User: How can a nanobody grip a surface that mixes positive charges, greasy side chains and exposed backbone? The target is a Flavobacteriaceae protein containing a secretion system C-terminal sorting domain.

Target: MEGFSIYPNPVSNNVFTISSASSLEKQVKLYNTVGTLVLDKIVSNKQRINVSHLNAGIYILRVIENNKTATRKLVIK

Starting nanobody: QVQLVESGGGLVQAGGSLKVSCAASGRSISNDDVAWFRQAPGKEREFVSGIILRVVPLYADSVKGRFTISRDNTKNTVSLQMDSLKPEDTAVYYCAATDKDDYDIEDSKDWDYWGQGTQVTVSS

Here is the predicted structure of the unmutated complex.
Amino acid sequence: MEGFSIYPNPVSNNVFTISSASSLEKQVKLYNTVGTLVLDKIVSNKQRINVSHLNAGIYILRVIENNKTATRKLVIK
Amino acid sequence: QVQLVESGGGLVQAGGSLKVSCAASGRSISNDDVAWFRQAPGKEREFVSGIILRVVPLYADSVKGRFTISRDNTKNTVSLQMDSLKPEDTAVYYCAATDKDDYDIEDSKDWDYWGQGTQVTVSS
């Protein structure tokens, strides 16, 4: 996924943002370390994503845009 | 500066089990992210399993429940136990490592260090 970025990572204020080179809508999925889906949202480019309801820890982030996927580590403090 | 060497590949019948191992040399990979990828003839290299942030195992959906990744930091090795093997698991299996923090885990192009691969063939 061209230009893909997550910020901030670690997430320290319960909010993170994703962006890419495209303005298309993105499906954002978060999984915990045992594979449970804990967030599934459709967001605009650079839209803020609230994770205040999630425990501190490591998560696997998958972002899908126009049949392209990015998979990243996300650390929530 | 790290060299990775896979071993343990071979021919196995469908429903069987096989363990592949990856030995690292040149430096410790205990703090690296590590992964197994595989490539079948005529296909692109695909993510199979990884250990991320030293302790978090990940699996591709196609192997979840059948494959188990493990790491032995005292031997500087990563292993993949493959159970309930299917003909579609036939591929060259590659070990990979990276010390990067920000990269796409399932994209083979984002990994820095690679072994030469070990062939796994599952007969029907």
């Amino acid at each position: 996924m061209e230009g893909f970025s997550i910020y901030p990572n670690p997430v320290s204020n319960n909010v993170f943002t994703i962006s890419s080179a495209s303005s298309l809508e993105k499906q954002v999925k978060l999984y915990n370390t045992v594979g449970t889906l804990v967030l599934d949202k459709i967001v605009s480019n650079k839209q803020r994503i609230n994770v205040s309801h999630l425990n501190a820890g490591i998560y696997i982030l998958r972002v899908i845009e126009n049949n392209k996927t990015a998979t990243r580590k996300l650390v929530i403090k | 500066q790290v060299q990775l060497v896979e071993s343990g590949g071979g021919l196995v019948q469908a429903g069987g089990s096989l363990k592949v191992s990856c030995a690292a040399s040149g430096r410790s990979i205990s703090n690296d992210d590590v992964a197994w990828f595989r490539q079948a003839p005529g296909k692109e290299r695909e993510f199979v399993s990884g250990i991320i942030l030293r302790v978090v195992p990940l699996y591709a959906d196609s192997v979840k429940g059948r494959f188990t990744i493990s790491r032995d930091n005292t031997k500087n090795t990563v292993s993949l136990q493959m159970d309930s093997l299917k003909p579609e698991d036939t591929a060259v299996y590659y070990c990979a490592a990276t010390d990067k923090d920000d990269y796409d885990i399932e994209d083979s192009k984002d990994w820095d260090y690679w072994g030469q691969g070990t062939q796994v063939t599952v007969s029907s």

Expert: It must replace the water it displaces with suitable partners. Every structure and outcome here reflects a computer prediction, not an experiment. Numbering is sequential along each chain, not by antibody convention. Each mutant alters the nanobody and is compared with the reference, the best design so far.

User: Take D to M at position 33, Y to W at 103, D to H at 104 and I to Q at 105. D33 pairs with target K73; the others bind along target A70 to R72. Is complex formation favoured?

Expert: Disfavoured, by prediction. No reliable pose emerges. Losing the salt bridges of D33 and D104 may contribute.

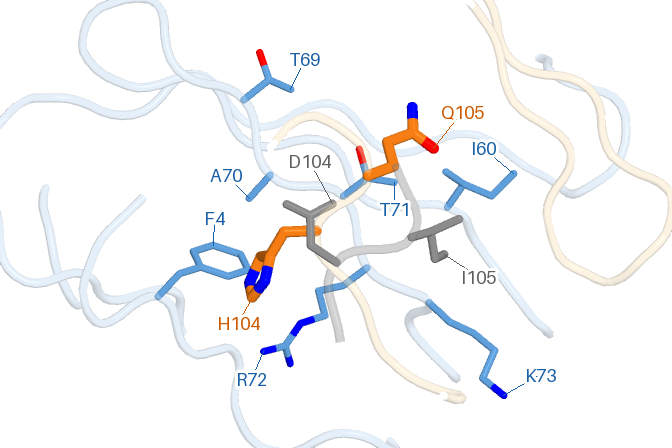
D to H at 104 and I to Q at 105 near target T71 and R72, with old side chains gray, new ones orange and target residues blue. In every panel, a dashed line is a polar contact in that particular model; the discussion ignores those that don't recur across predictions.

User: Is R to K at position 54 with D to N at 107 beneficial? Neither has a steady target contact.

Expert: No, it is predicted to be detrimental. The pose becomes uncertain, which the contacts do not explain.

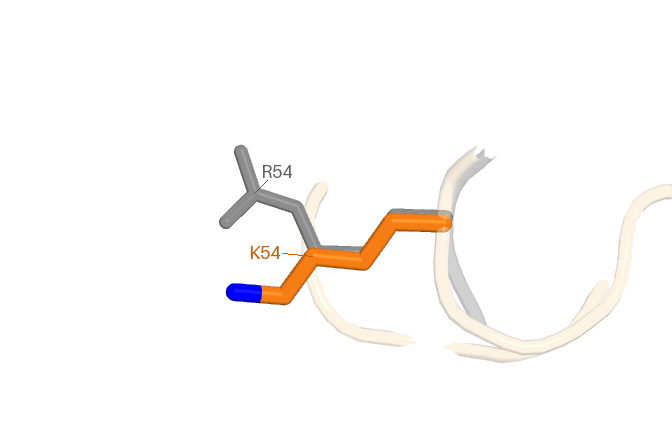
R to K at 54, laid onto the earlier pose, with no target residue close enough to draw.

User: Your verdict on L to K at position 58 with I to L at 105? L58 touches target I60; I105 touches target T71 and R72.

Expert: A predicted hindrance, with no dependable placement. Lysine may suit nonpolar I60 poorly, though either substitution could be responsible.

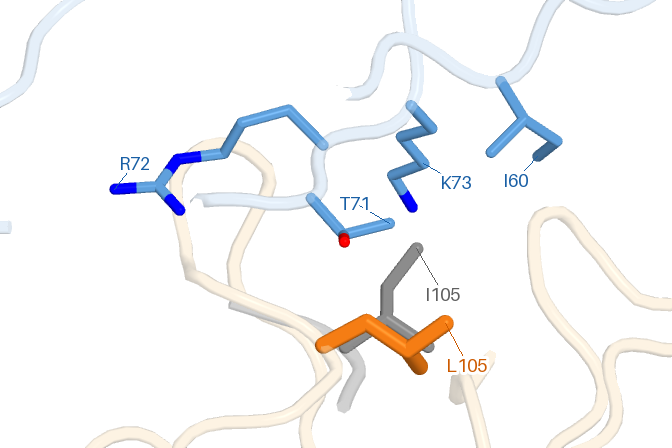
I to L at 105 beside target T71 and R72.

User: Would V to L at position 56, D to I at 101, Y to L at 103 and D to E at 104 help or hurt? In order, they touch target T33, K73 (faintly), R72, and A70 through R72.

Expert: Hurt, in the model. The binding arrangement is unresolved, and no single cause stands out.

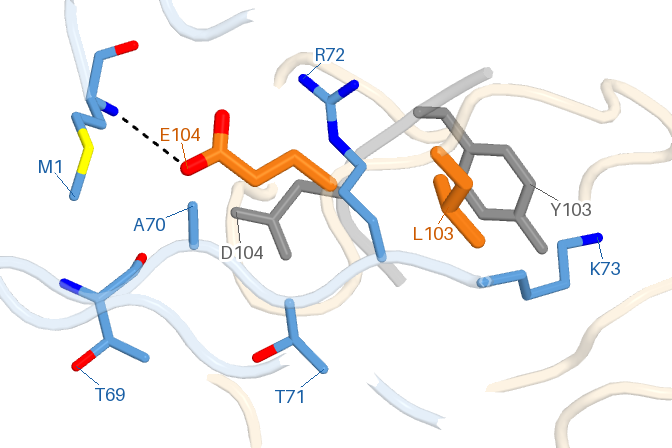
D to E at 104 and Y to L at 103 near target A70 to R72.

User: Do Y to K at position 103 and I to N at 105 favour the complex? Both make backbone hydrogen bonds, with target R72 and T71 respectively.

Expert: They are predicted to disfavour it, leaving the pose unsettled. Adding positive charge near target R72 and K73 is one possible cost.

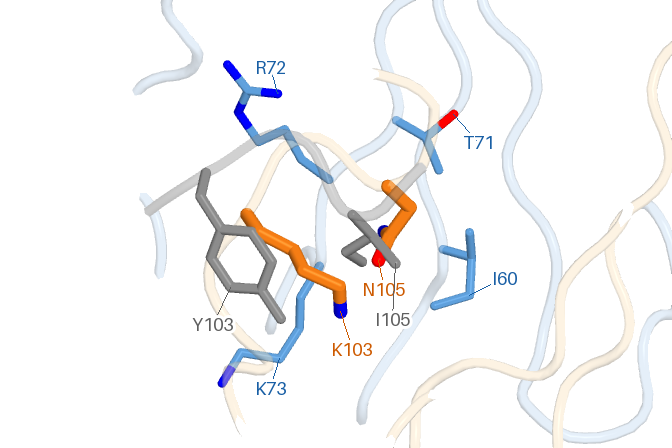
I to N at 105 and Y to K at 103 near target T71 to K73.

User: Any benefit from V to I at position 56, L to I at 58, Y to Q at 103 and E to D at 106? These touch target T33, I60, R72 and T71 respectively.

Expert: No, a computed detriment. The model cannot place this mutant convincingly, so the starting design remains the reference.

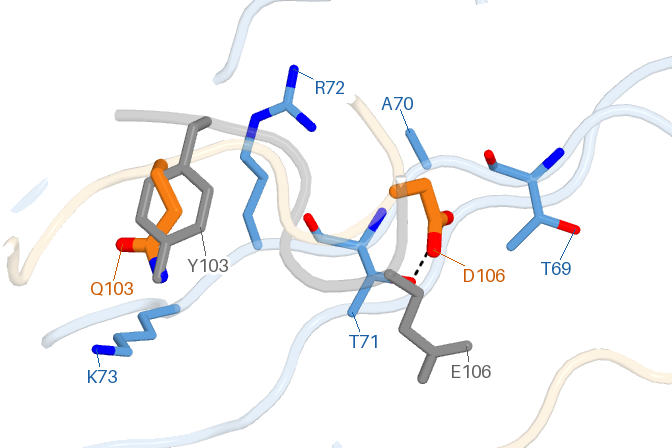
E to D at 106 and Y to Q at 103 along target T69 to R72.

User: What is the verdict on D to F at position 101? D101 only grazes target K73.

Expert: A large predicted help, making this the reference. F101 rests against target I58, K73 and V75 and gains a backbone hydrogen bond to K73. The ring probably covers a greasy patch, including the lysine's hydrocarbon stem, that aspartate cannot use.

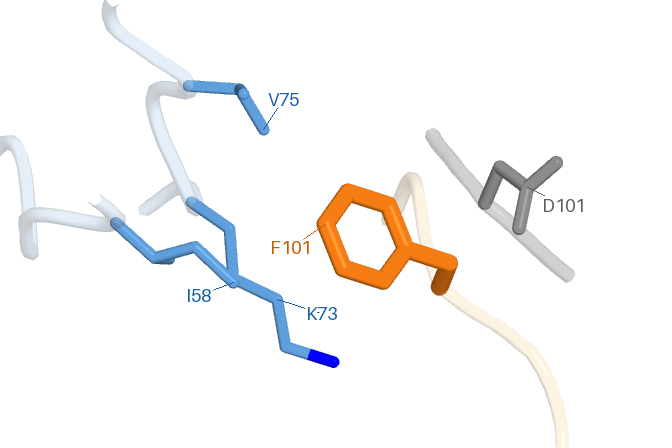
D to F at 101 among target I58, K73 and V75.

User: Would I to F at position 52, which lies against target K73, help or hurt?

Expert: Predictions say hurt. F52 still touches K73, while binder F101 gains target N9 and binder D104 gains T71. The contacts leave the decline unexplained.

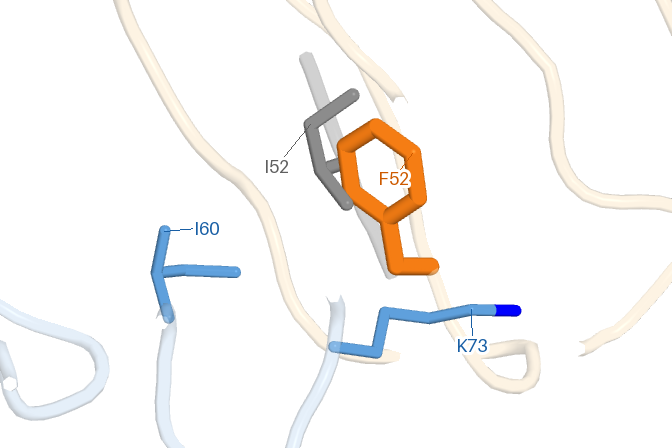
I to F at 52 near target I60 and K73.

User: Is the complex favoured by Y to S at position 103, now backbone-bonded to target R72?

Expert: Disfavoured, as modelled. That bond survives and binder E106 reaches target T69, but binder I105 loses R72. The ring may help shape the CDR3 loop.

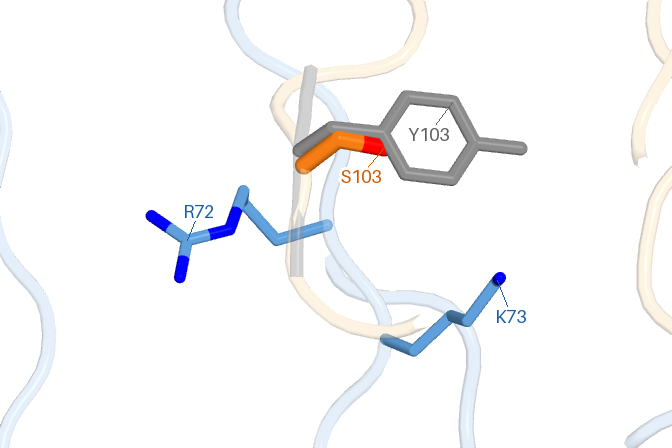
Y to S at 103 beside target R72 and K73.

User: Is D to E at position 102 with D to Y at 104 beneficial? D102 pairs with target R72; D104 touches target A70 and hydrogen-bonds to the T71 backbone.

Expert: No, it is strongly detrimental in prediction, and no trustworthy pose remains. Short acidic side chains may fit best here.

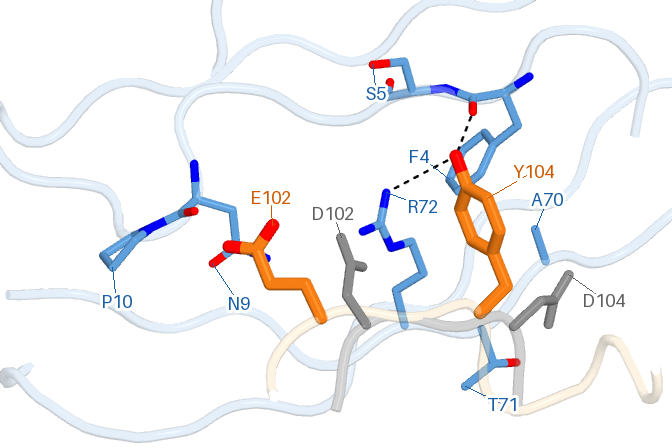
D to Y at 104 and D to E at 102 near target A70 to R72.

User: Your verdict on L to I at position 53 with F to T at 101? Both touch target I58 and K73, and F101 also V75.

Expert: An expected hindrance. I53 keeps its contacts, but T101 merely brushes K73, so the missing ring is the likelier cause.

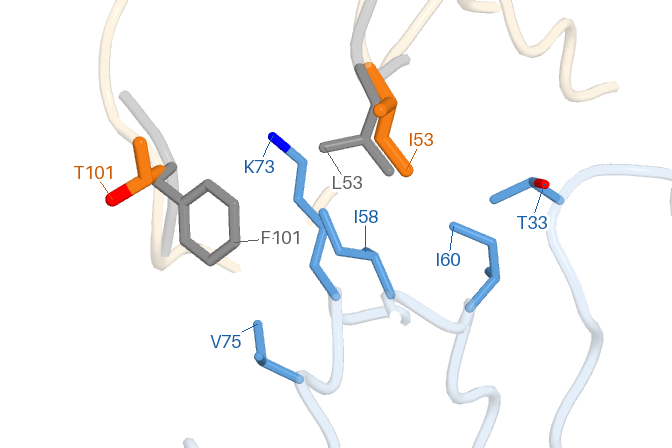
L to I at 53 and F to T at 101 near target I58, K73 and V75.

User: Would R to G at position 54 with E to N at 106 help or hurt? R54 has no steady contact; E106 pairs with target R62 and touches T71.

Expert: Help, by prediction, and both carry forward into the reference. N106 touches target T69 and hydrogen-bonds to T71, including its backbone, while binder I105 loses R72. Those bonds may outweigh the lost salt bridge, although G54, still without steady contact, could contribute.

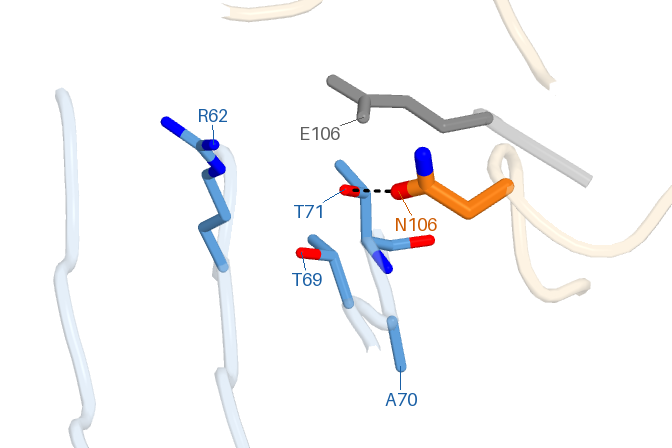
E to N at 106 near target R62, T69 and T71.

User: Do L to G at position 58 and Y to R at 103 favour the complex? L58 skims target I60 and T71; Y103 has its backbone bond to R72.

Expert: The model disfavours them. G58 only skims target R62, and R103 loses that bond. CDR2 contacts shift, and binder F101 loses its bond to K73. Repulsion between R103 and target R72 may contribute.

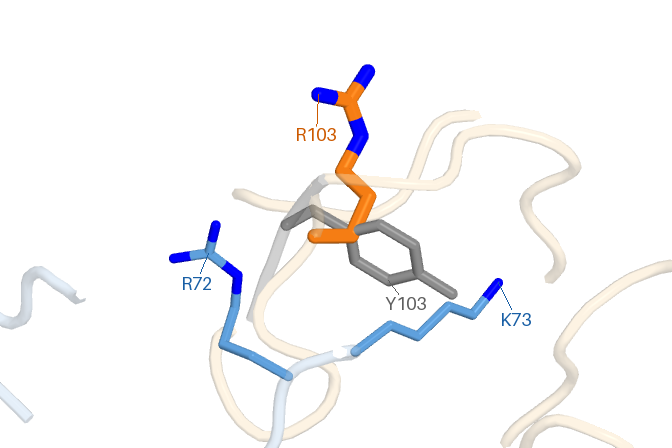
Y to R at 103 beside target R72 and K73.

User: Is F to D at position 101 with N to E at 106 beneficial? F101 covers target I58, K73 and V75; N106 engages T69 and T71.

Expert: No, the predicted detriment is large. E106 regains target R62, but D101 hardly reaches K73. The salt bridge apparently cannot replace the aromatic contacts.

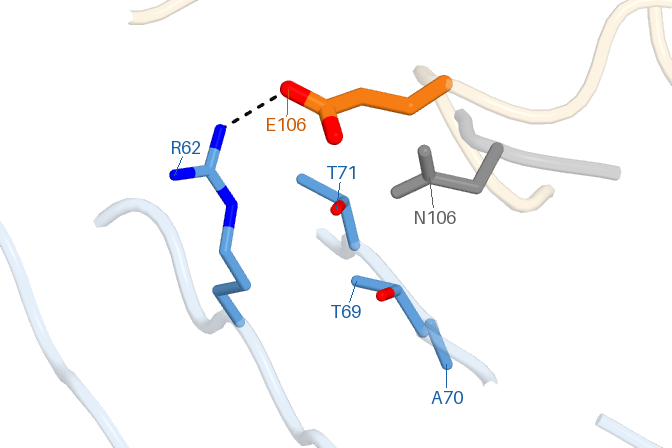
N to E at 106 near target R62 and T71.

User: Your verdict on V to T at position 55, V to I at 56, D to P at 99 and D to N at 107? Only V56 has a steady contact, target T33.

Expert: A predicted help, and all four enter the reference. I56 still touches T33 and the others stay without steady partners. Proline might stiffen CDR3, but the contacts do not explain the gain.

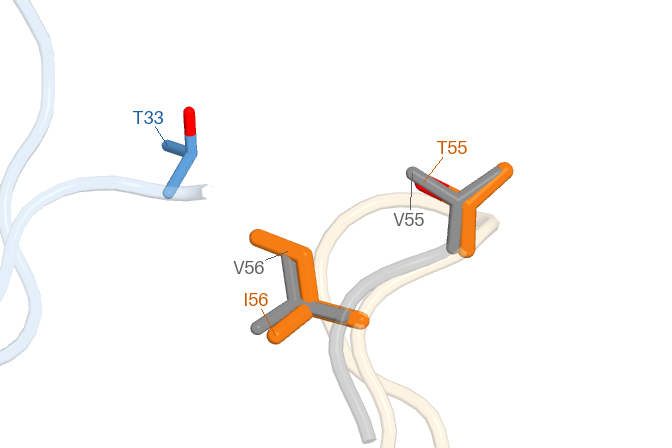
V to I at 56 and V to T at 55 near target T33.

User: Would I to V at position 56 with D to G at 102 help or hurt? I56 touches target T33; D102 pairs with R72.

Expert: Hurt greatly, in prediction, with the pose left doubtful. Earlier references accommodate V56, so suspicion falls on the lost salt bridge.

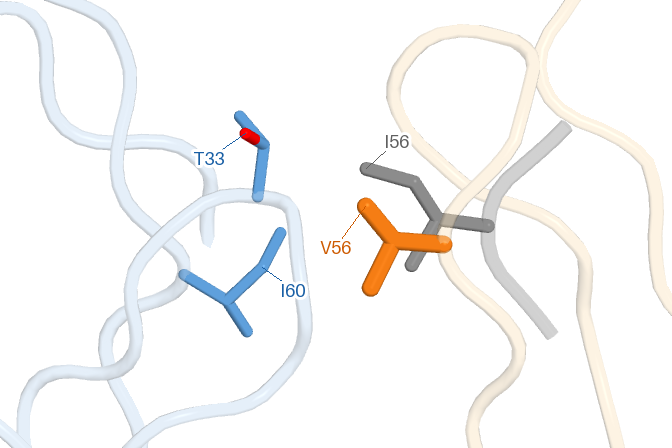
I to V at 56 near target T33 and I60.

User: Does D to A at position 104 favour the complex? D104 touches target A70 and bonds to the T71 backbone.

Expert: It is predicted to disfavour it strongly. A104 only grazes T71 and R72; binder I105 regains R72, but N106 loses T69. Alanine lacks a hydrogen-bonding side chain, suggesting that the carboxylate anchors the loop.

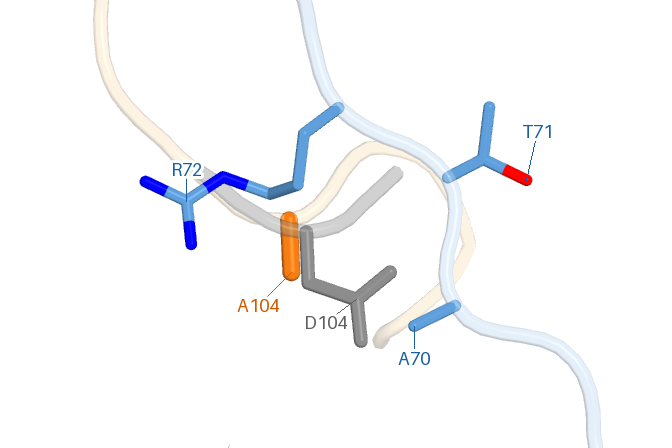
D to A at 104 beside target A70 to R72.

User: Is D to I at position 102 with N to H at 106 beneficial? D102 pairs with target R72; N106 touches T69 and A70 and bonds to T71.

Expert: No, the modelled detriment is large. I102 makes a backbone bond to target K73, and H106 merely touches T71. Despite new contacts elsewhere, binder F101 and Y103 lose their backbone bonds, suggesting a displaced loop.

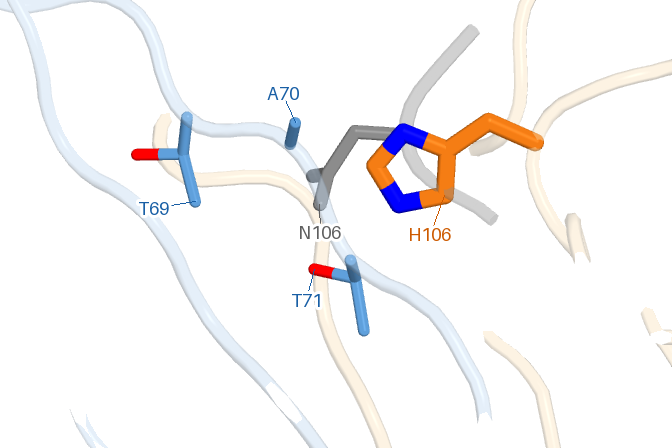
N to H at 106 near target T69 to T71.

User: And the verdict on F to W at position 101, which covers target I58, K73 and V75?

Expert: Neither help nor hindrance, by prediction, so F101 stays. W101 keeps V75, K73 and the backbone bond but loses I58. The larger ring seems to add nothing.

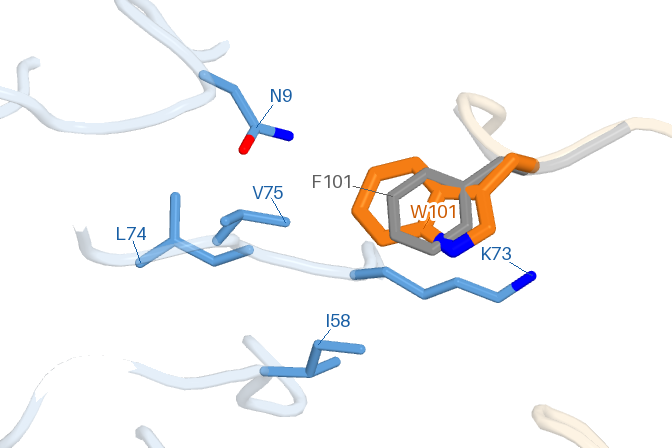
F to W at 101 among target I58, K73 and V75.

User: Which design comes out best?

Expert: The one with G54, T55, I56, P99, F101, N106 and N107. Its interface is confidently modelled, and it is predicted to bind far better than the start.

Final nanobody: QVQLVESGGGLVQAGGSLKVSCAASGRSISNDDVAWFRQAPGKEREFVSGIILGTIPLYADSVKGRFTISRDNTKNTVSLQMDSLKPEDTAVYYCAATPKFDYDINNSKDWDYWGQGTQVTVSS

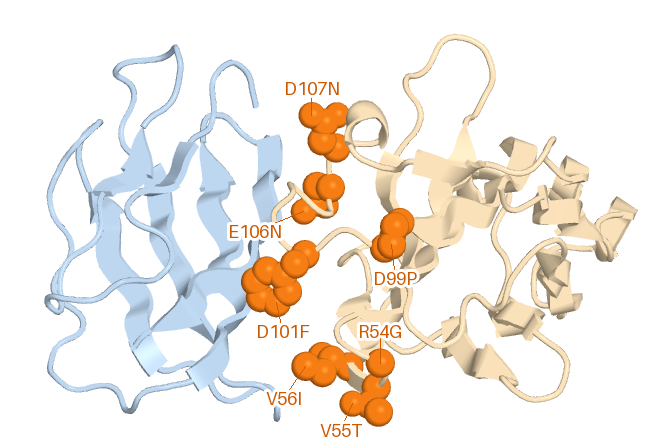
The final complex, with the target pale blue, the binder pale orange and side chains differing from the start as orange spheres.

User: What does this target want from a binder?

Expert: The predictions favour a CDR3 lying along target T69 to K73, with an aromatic residue at binder position 101 over target V75 and K73, and aspartate at 104 bonding to the T71 backbone. Both have single-substitution support. Combined substitutions also point to D102 against target R72 and N106 against T71, while Y103 and I105 supply backbone bonds.

Around this core, binder D33 and D61 pair with target K73 and R62, aliphatic I52 and L53 meet K73, and I56 meets T33. The predictions argue against small polar residues at 101, phenylalanine at 52, serine at 103 and alanine at 104, and less directly against replacing D102 or putting positive charge at 103.